# Mutating a nanobody against an archaeal SWIM-type domain protein

The target is a SWIM-type domain-containing protein from a Thorarchaeota archaeon, and the binder is a nanobody (VHH). All structures and binding changes described here are a computational model's predictions, not laboratory observations.

Target sequence: MVLNMHEANMIAEPEISQETIQYFRDRYGNRFIRALRAVEEGNVKLYTFQPSGTSLWVVSGREHDYLVMPSVFCSCRSFYQDVVIARKAPFCYHLLAQRIAEIRGQYKTINESDSARRSLLAMLRNAV

Starting nanobody: EVQLVESGGGLVQAGGSLRLSCVASGIIIRLRLMAWYRQPPGNERDWVATIQGDNINYADSVKGRFTVSRDNAKNTLYLQMNSLEPEDTATYYCWDGPRSIWGQGTLVTVSS

The two are predicted to dock like this:
Amino acid sequence: MVLNMHEANMIAEPEISQETIQYFRDRYGNRFIRALRAVEEGNVKLYTFQPSGTSLWVVSGREHDYLVMPSVFCSCRSFYQDVVIARKAPFCYHLLAQRIAEIRGQYKTINESDSARRSLLAMLRNAV
Amino acid sequence: EVQLVESGGGLVQAGGSLRLSCVASGIIIRLRLMAWYRQPPGNERDWVATIQGDNINYADSVKGRFTVSRDNAKNTLYLQMNSLEPEDTATYYCWDGPRSIWGQGTLVTVSS
């Protein structure tokens, strides 16, 4: 799970205190700083599809866009190498960015028809 | 785990009112993209209203009759339905956009 409910409540506060920033920096290191920057720079997007009611999260990096499945998966290399294989980290910064954005309501919402979902997924697979 | 539980449906005469509730768990609804949908018997699911923060939008067919609100302390989303008409008969669903979660629905039947 990316951030428990206590941590989610800390992130949900209208103004994130310096004590909260220090807590997350101590616990998650640079992943927290990168994640917060990604949210603030508008790099977290939520695609919603109708009529199915399905959603997809996308986090933009410097060169690529990454598919993020909350708390489960990110299509980035760091997730595969550092989280799955080496088990050096509990999650990549993209997963953390998605979680922060979701809690704070700070993301771009893009509403599409279900027919557009297949094209989006194909584009994400080809870019990675 | 995100769960949404709707309640408050029932049988009501045309012109009547009902208030539906959607109790959420596993999420904080204050800033969350959420919606009400309805599915009339034998028909496709129709959008009713969407809320995110202070922004609320309604389908034209319910505008002026239905009102969305929430209670952040109870983590509960509401749909106040007034001046009900037989065509409002449907199963009403609460939806969470960020996690693609639907409640199980609550049936509203409006008799003529």
């Amino acid at each position: 799970m990316v951030l428990n409910m206590h941590e989610a409540n800390m992130i949900a506060e209208p103004e994130i205190s310096q004590e909260t920033i220090q807590y997350f920096r101590d616990r998650y290191g640079n992943r927290f700083i990168r994640a917060l920057r990604a949210v603030e720079e508008g790099n977290v997007k939520l695609y919603t599809f109708q009529p199915s009611g399905t959603s997809l999260w996308v986090v933009s990096g410097r060169e690529h866009d990454y598919l993020v499945m909350p708390s489960v998966f990110c299509s980035c290399r760091s997730f595969y190498q550092d989280v799955v294989i080496a088990r050096k980290a509990p999650f990549c910064y993209h997963l953390l960015a998605q979680r922060i954005a979701e809690i704070r309501g700070q993301y771009k919402t893009i509403n599409e028809s279900d027919s557009a979902r297949r094209s989006l997924l194909a584009m994400l697979r080809n870019a990675v | 785990e995100v769960q949404l539980v709707e309640s408050g449906g029932g049988l009501v005469q045309a012109g009547g009112s009902l208030r539906l509730s959607c109790v959420a768990s596993g999420i904080i609804i204050r800033l969350r993209l959420m919606a009400w949908y309805r599915q009339p018997p034998g028909n496709e699911r129709d959008w009713v209203a969407t809320i995110q923060g202070d922004n609320i939008n309604y389908a034209d067919s319910v505008k002026g009759r239905f009102t969305v609100s929430r209670d952040n302390a109870k983590n509960t989303l509401y749909l106040q339905m007034n001046s009900l008409e037989p065509e409002d008969t449907a199963t009403y669903y609460c939806w969470d956009g960020p996690r693609s979660i639907w409640g199980q629905g609550t049936l509203v039947t409006v008799s003529s």

Numbering runs sequentially along each chain and follows no antibody scheme. The target site spans an N-terminal helix and the loop after it (Met5 to Pro14), strands and a turn (Leu46 to Trp57), and a later helix with the segment that follows (Arg99 to Thr109). The nanobody's CDR1 faces the helices, while CDR3 lies along the strands and reaches target Glu102.

Each mutant is made from the baseline, the best design so far, and is compared with it.

## CDR3 and CDR1 around the later helix

For Pro98 to Gly in CDR3, the computed result is weaker binding. The backbone hydrogen bond to target Trp57 survives, but the ring's packing against target Glu102 goes. Elsewhere, binder Gln52 gains a hydrogen bond to target Tyr107, and binder Trp102 loses touch with target Ser52 and Gly53. Glycine offers no side chain and frees a backbone that proline restrains, and either could be costly.

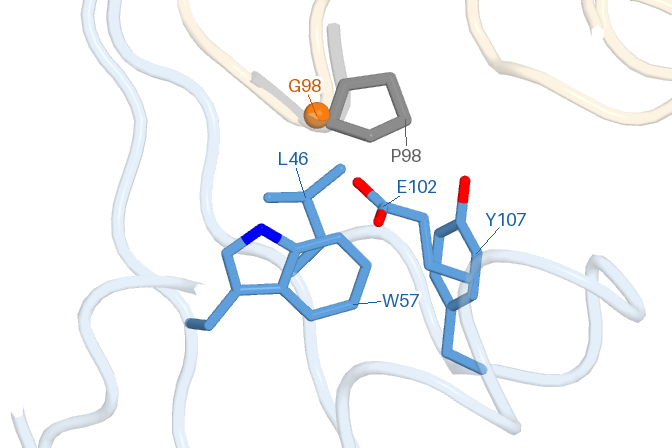
Binder Pro98 to Gly near target Leu46, Trp57, Glu102 and Tyr107, with the old side chain gray, the new one orange and target residues blue, as in all close-ups. In every panel, a dashed line is a polar contact in that particular model; the text counts only contacts that most of the models share.

Per the model, Leu31 to Thr in CDR1 moves binding neither up nor down. Leucine packs against target Arg104, whereas threonine hydrogen-bonds to that residue's backbone, apparently an even trade. Binder Ile28 picks up target Asn9, and binder Trp102 again loses its contacts. The baseline keeps leucine.

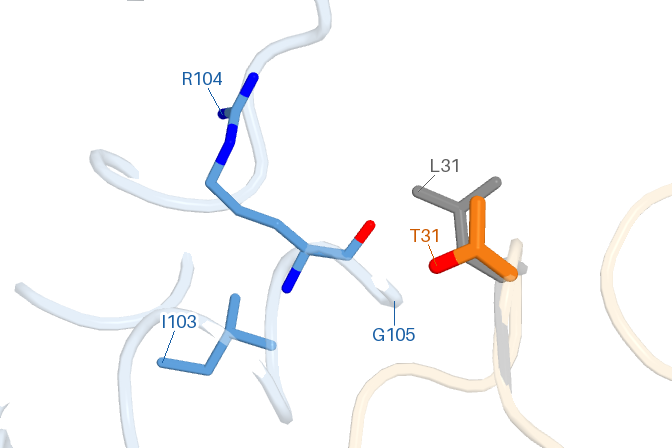
Binder Leu31 to Thr beside target Ile103, Arg104 and Gly105.

If Arg99 to His is introduced into CDR3, binding is predicted to weaken. Histidine still packs on target Pro70 and Glu102, but the salt bridge to Glu102 becomes a hydrogen bond. Losing the charge pair seems to outweigh both relief from the target's own nearby Arg99 and new contacts made by binder Ile28 and Gln52.

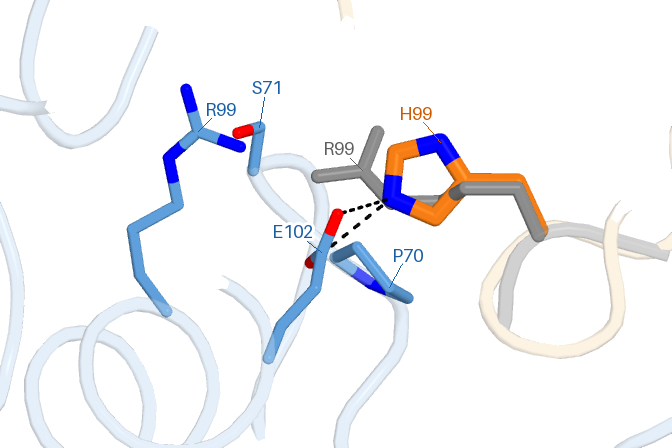
Binder Arg99 to His near target Pro70, Ser71, Arg99 and Glu102.

The binder bearing Leu31 to Phe is predicted to engage the target much more tightly than the baseline does. The larger ring keeps the packing on target Arg104 and also reaches target Ala12, while binder Ile28 settles against target Ala8, Asn9 and Ala12. Bridging the two helices with a broad nonpolar surface probably explains the gain, which comes despite a lost hydrogen bond from binder Trp102. Phe31 joins the baseline.

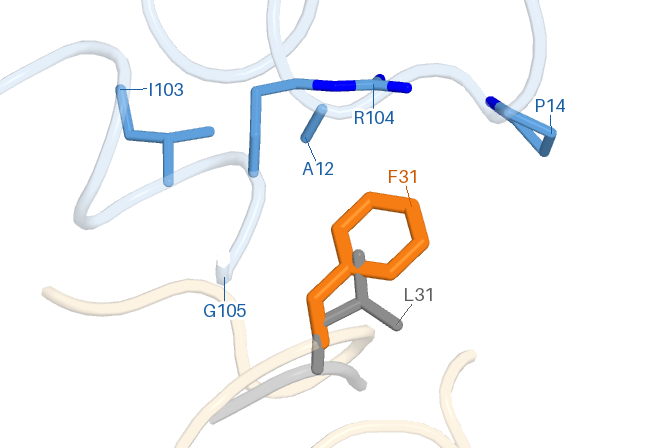
Binder Leu31 to Phe among target Ala12, Pro14, Ile103, Arg104 and Gly105.

The Pro98 to Ser mutant is predicted to bind less avidly than the baseline. Serine keeps the backbone bond to target Trp57 and adds a hydrogen bond to target Glu102, but gives up the packing proline now makes on Trp57. Binder Arg99 also stops packing on Glu102. As with glycine, the ring's shape and stiffness appear hard to replace.

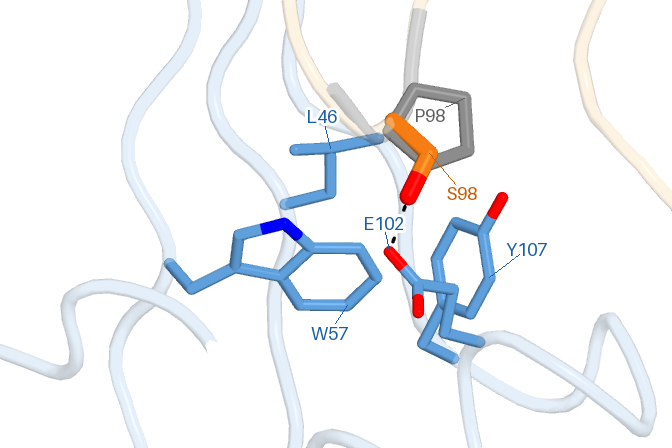
Binder Pro98 to Ser near target Leu46, Trp57, Glu102 and Tyr107.

## CDR2, the N-terminal helix and the strands

For Gln52 to His in CDR2, the calculation gives tighter binding. Glutamine only grazes target Gly105, Tyr107 and Thr109. Histidine hydrogen-bonds to the Gly105 backbone and packs on Gly105 and Tyr107, plausibly because a flat, polar ring can do both jobs at once. Binder Pro98 also reaches target Leu46, and binder Trp102 regains its bond to target Ser52. His52 is carried forward alongside Phe31.

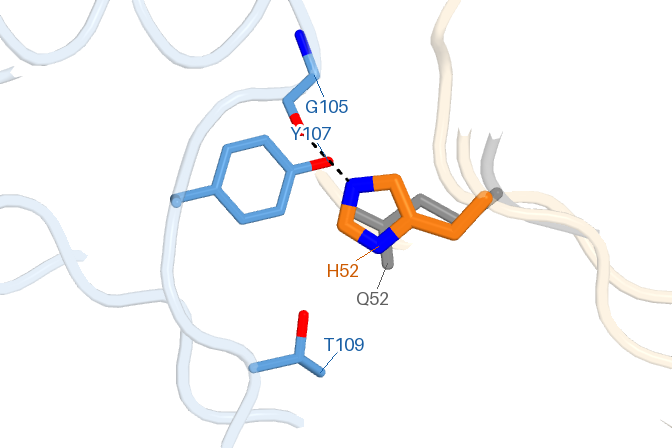
Binder Gln52 to His beside target Gly105, Tyr107 and Thr109.

In the model, Arg30 to Thr in CDR1 moves binding downward. Arginine hydrogen-bonds to the backbone of target Ala12 and packs on target Pro14. Threonine, presumably too short, makes no lasting contact, and binder His52 loses its packing on target Gly105.

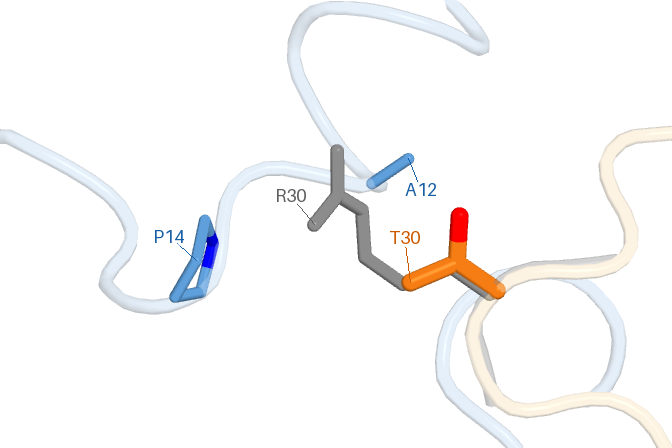
Binder Arg30 to Thr near target Ala12 and Pro14.

If Gly97 to Ile is introduced into CDR3, binding is expected to weaken sharply. Glycine's backbone hydrogen-bonds to target Ser55, whereas isoleucine merely brushes target Leu46, Thr48 and Ser55. Its neighbors suffer too: binder Trp95 loses its packing on target Thr48 and its bond to target Gly53, and binder Pro98 loses its bond to target Trp57. The branched side chain probably pries the loop off the strand.

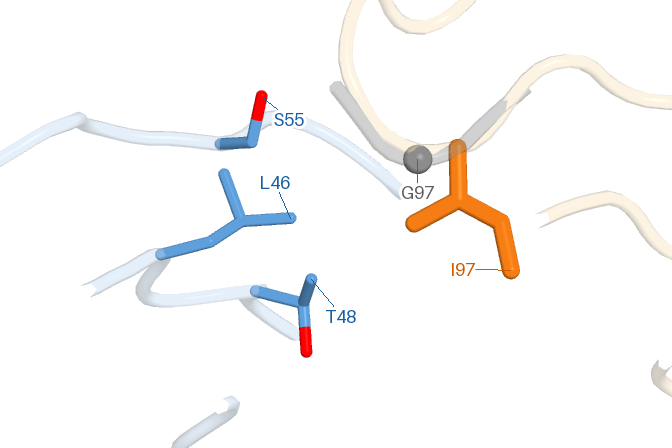
Binder Gly97 to Ile near target Leu46, Thr48 and Ser55.

With Ile28 to Leu in CDR1, the modelled binder engages the target less tightly than the baseline does. Leucine still packs on target Met5, Ala8 and Asn9 but misses Ala12. The two side chains are isomers, so this helix face appears to discriminate by shape.

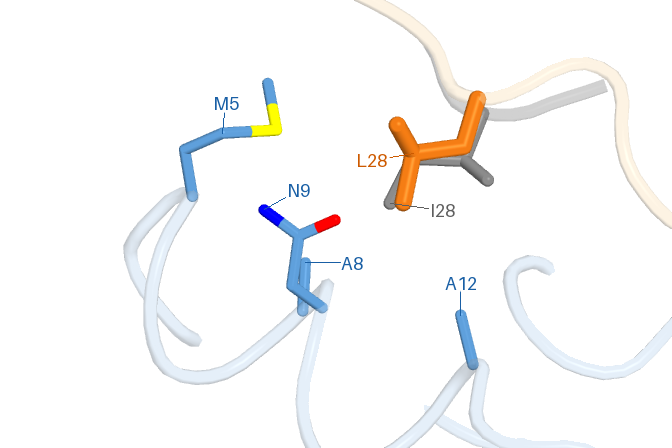
Binder Ile28 to Leu against target Met5, Ala8, Asn9 and Ala12.

The Arg30 to Ser mutant is predicted to bind far less avidly than the baseline. Like threonine, serine holds neither target Ala12 nor Pro14, and binder His52 stops packing on target Gly105. This time binder Phe31 also loses Ala12, which may account for the larger drop.

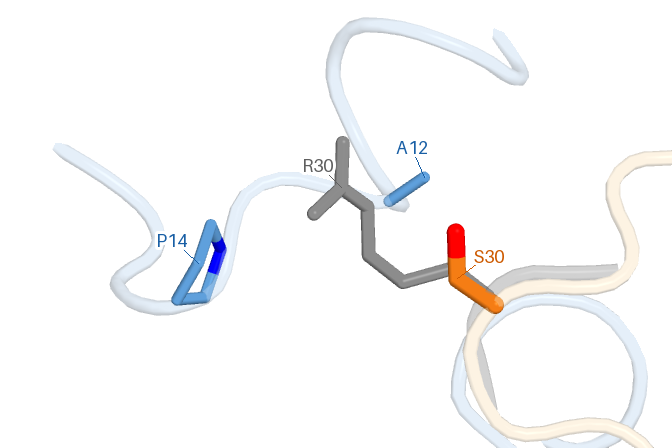
Binder Arg30 to Ser near target Ala12 and Pro14.

For His52 to Asn, the computed binding is much weaker. Asparagine loses the hydrogen bond to target Gly105 and only skims target Tyr107 and Thr109. Binder Pro98 and Trp102 lose packing on the strand region as well. Together with glutamine, this suggests that an amide cannot stand in for the ring.

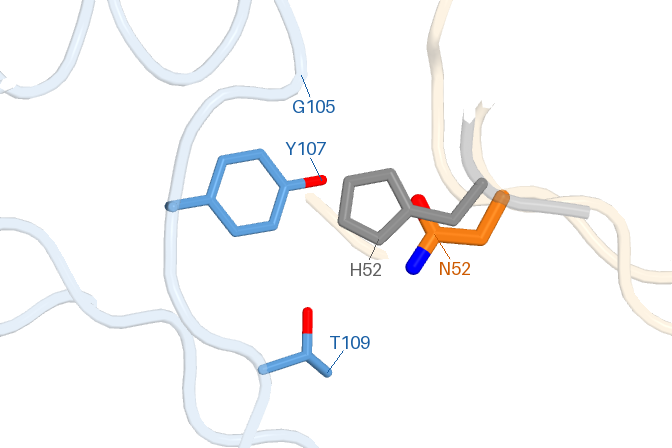
Binder His52 to Asn beside target Gly105, Tyr107 and Thr109.

Per the model, Ile27 to Met in CDR1 leaves binding about where it is. Isoleucine has no persistent target contact, and methionine only just reaches target Met5. The position seems peripheral, and the baseline retains Ile27.

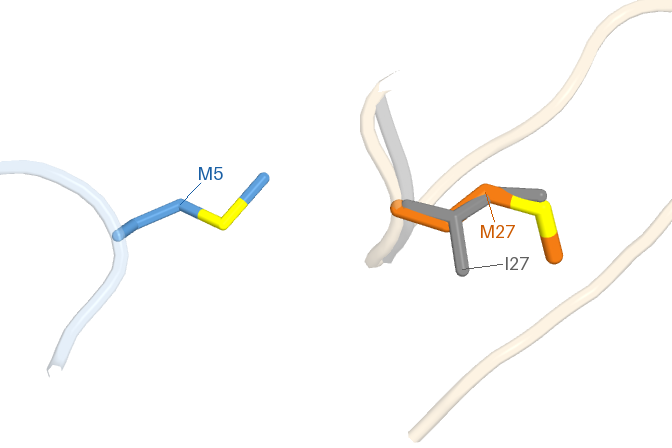
Binder Ile27 to Met near target Met5.

## The surroundings of target Glu102 and Ala12

If Pro98 to Arg is introduced, predicted binding falls steeply. The mutant has no reliable modelled pose, so its contacts cannot be read. Proline nestles among target Leu46, Trp57 and Glu102, and a long, charged side chain may simply not fit there, even with a glutamate close by.

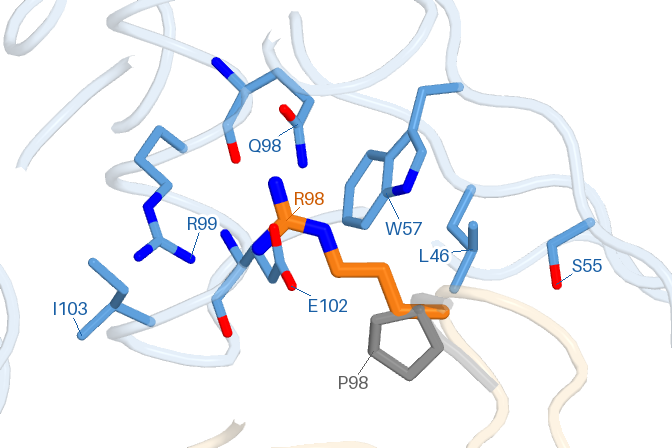
Binder Pro98 to Arg, laid onto the baseline's pose, near target Leu46, Ser55, Trp57, Arg99 and Glu102.

The binder bearing Arg30 to Lys is expected to hold the target less tightly than the baseline does. Lysine preserves the positive charge and the hydrogen bond to the target Ala12 backbone, but not the packing on target Pro14. Length and charge seem insufficient without arginine's broad, flat end.

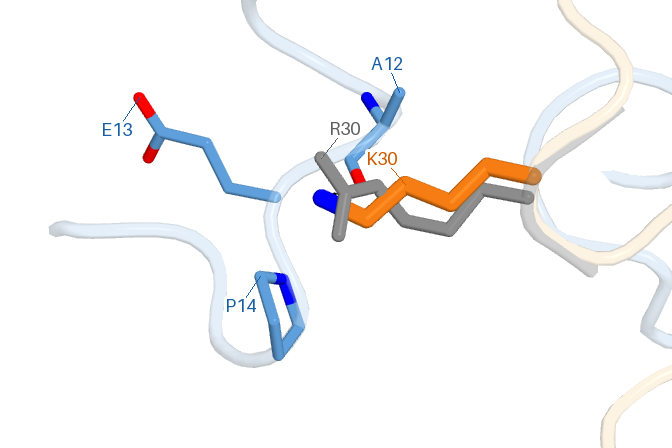
Binder Arg30 to Lys near target Ala12, Glu13 and Pro14.

The Arg32 to Tyr mutant, in CDR1, is expected to bind far less avidly than the baseline. Arginine packs on target Glu102 and forms a salt bridge with it, which neutral tyrosine cannot do. The model finds no dependable placement for this mutant, so blaming the lost charge is an inference.

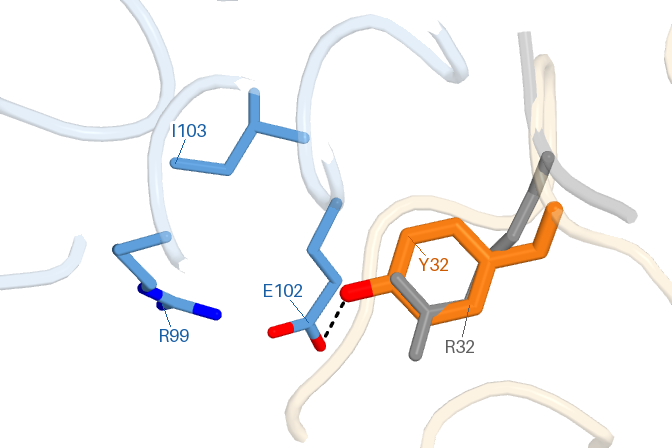
Binder Arg32 to Tyr near target Arg99, Glu102 and Ile103.

For Phe31 to Thr, the prediction is weaker binding. Threonine hydrogen-bonds to the backbone of target Arg104 and Gly105, but the ring's packing on target Ala12 and Arg104 disappears, as does that of binder His52 on Gly105. Polar contacts apparently can match leucine here, but not phenylalanine.

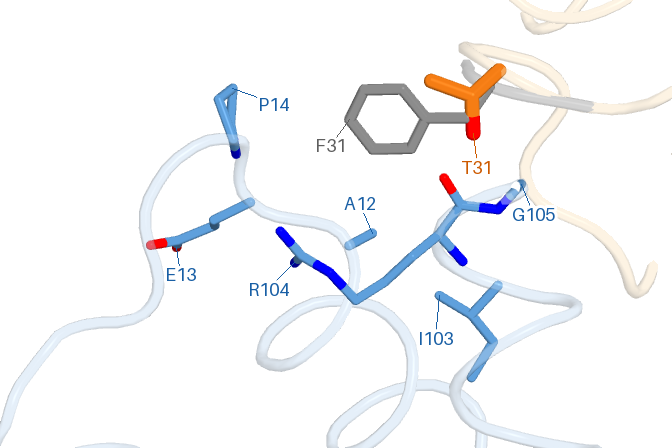
Binder Phe31 to Thr near target Ala12, Pro14, Ile103, Arg104 and Gly105.

Modelled binding moves downward with Ile28 to Met. Methionine keeps target Ala8 and Ala12 but loses Met5 and Asn9. Binder Arg30 and Phe31 both let go of Ala12 and binder His52 stops packing on target Gly105, although binder Leu33 gains a backbone bond to target Tyr107. The flexible chain may seat CDR1 less well than branched isoleucine.

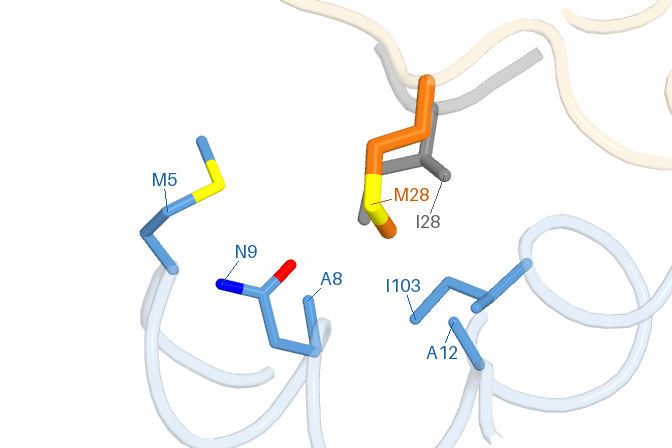
Binder Ile28 to Met near target Met5, Ala8, Asn9, Ala12 and Ile103.

If Arg32 to Leu is introduced, binding is predicted to weaken greatly. Again no trustworthy pose emerges. Leucine and tyrosine differ in size and shape but both lack a charge, which points to the salt bridge with target Glu102 as the important feature.

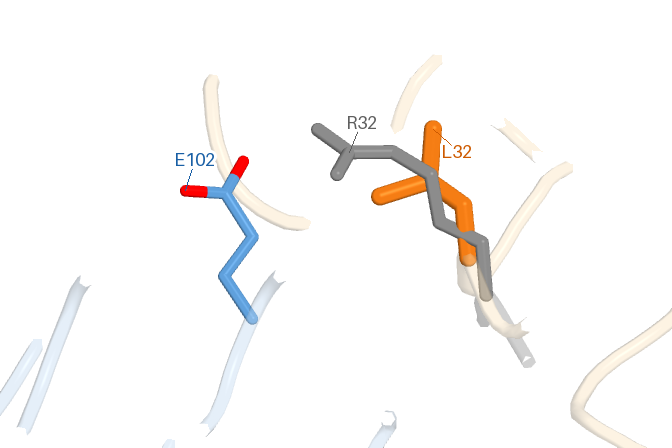
Binder Arg32 to Leu near target Glu102.

With Arg99 to Phe, the binder is computed to engage the target much less tightly than the baseline does. The ring packs on target Pro70 and Glu102 but offers the carboxylate no polar partner. Binder His52 also loses packing on target Gly105, and binder Trp102 its bond to target Ser52. Histidine, tried on an earlier baseline, keeps a hydrogen bond and is predicted to cost less, suggesting that packing alone is not enough.

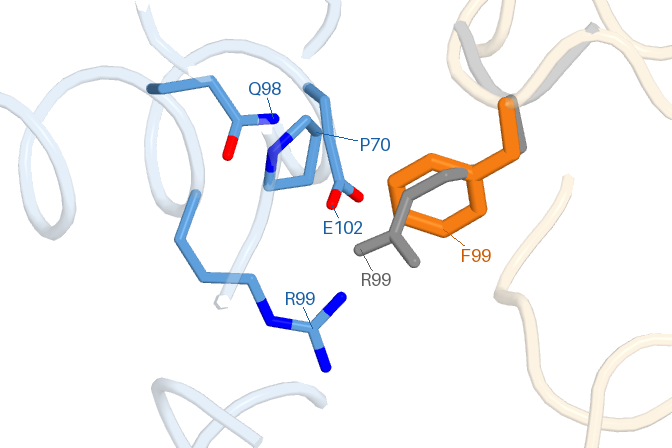
Binder Arg99 to Phe near target Pro70, Gln98, Arg99 and Glu102.

## What the target wants from a binder

The best design overall carries Leu31 to Phe and Gln52 to His. Its interface is modelled with confidence, and it is predicted to bind far more tightly than the starting nanobody.

Final nanobody: EVQLVESGGGLVQAGGSLRLSCVASGIIIRFRLMAWYRQPPGNERDWVATIHGDNINYADSVKGRFTVSRDNAKNTLYLQMNSLEPEDTATYYCWDGPRSIWGQGTLVTVSS

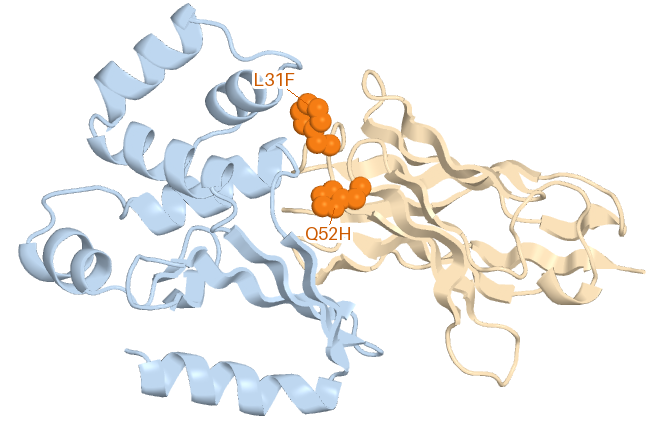
The whole final complex, with the target pale blue, the binder pale orange and the side chains that differ from the start as orange spheres.

The predictions favor arginine at binder positions 32 and 99, each forming a salt bridge with target Glu102. At the N-terminal helix they favor a close fit: binder Ile28 along target Met5 to Ala12, Arg30 reaching target Ala12 and Pro14, and Phe31 bridging target Ala12 and Arg104. At binder position 52 they favor histidine, which both packs and hydrogen-bonds at target Gly105 while resting on target Tyr107.

Along the strands, they favor binder Gly97 and Pro98, whose backbones bond to target Ser55 and Trp57. Binder Tyr37, Trp95, Ser100 and Trp102 also contact this region but remain untested, while position 27 tolerates methionine.

The predictions argue against neutral replacements for the arginines facing target Glu102, bulk at binder positions 97 and 98, short side chains at 30, and giving up the packing of a ring at 31, 52 or 98. Even conservative swaps, such as leucine at 28 or lysine at 30, are predicted to cost binding.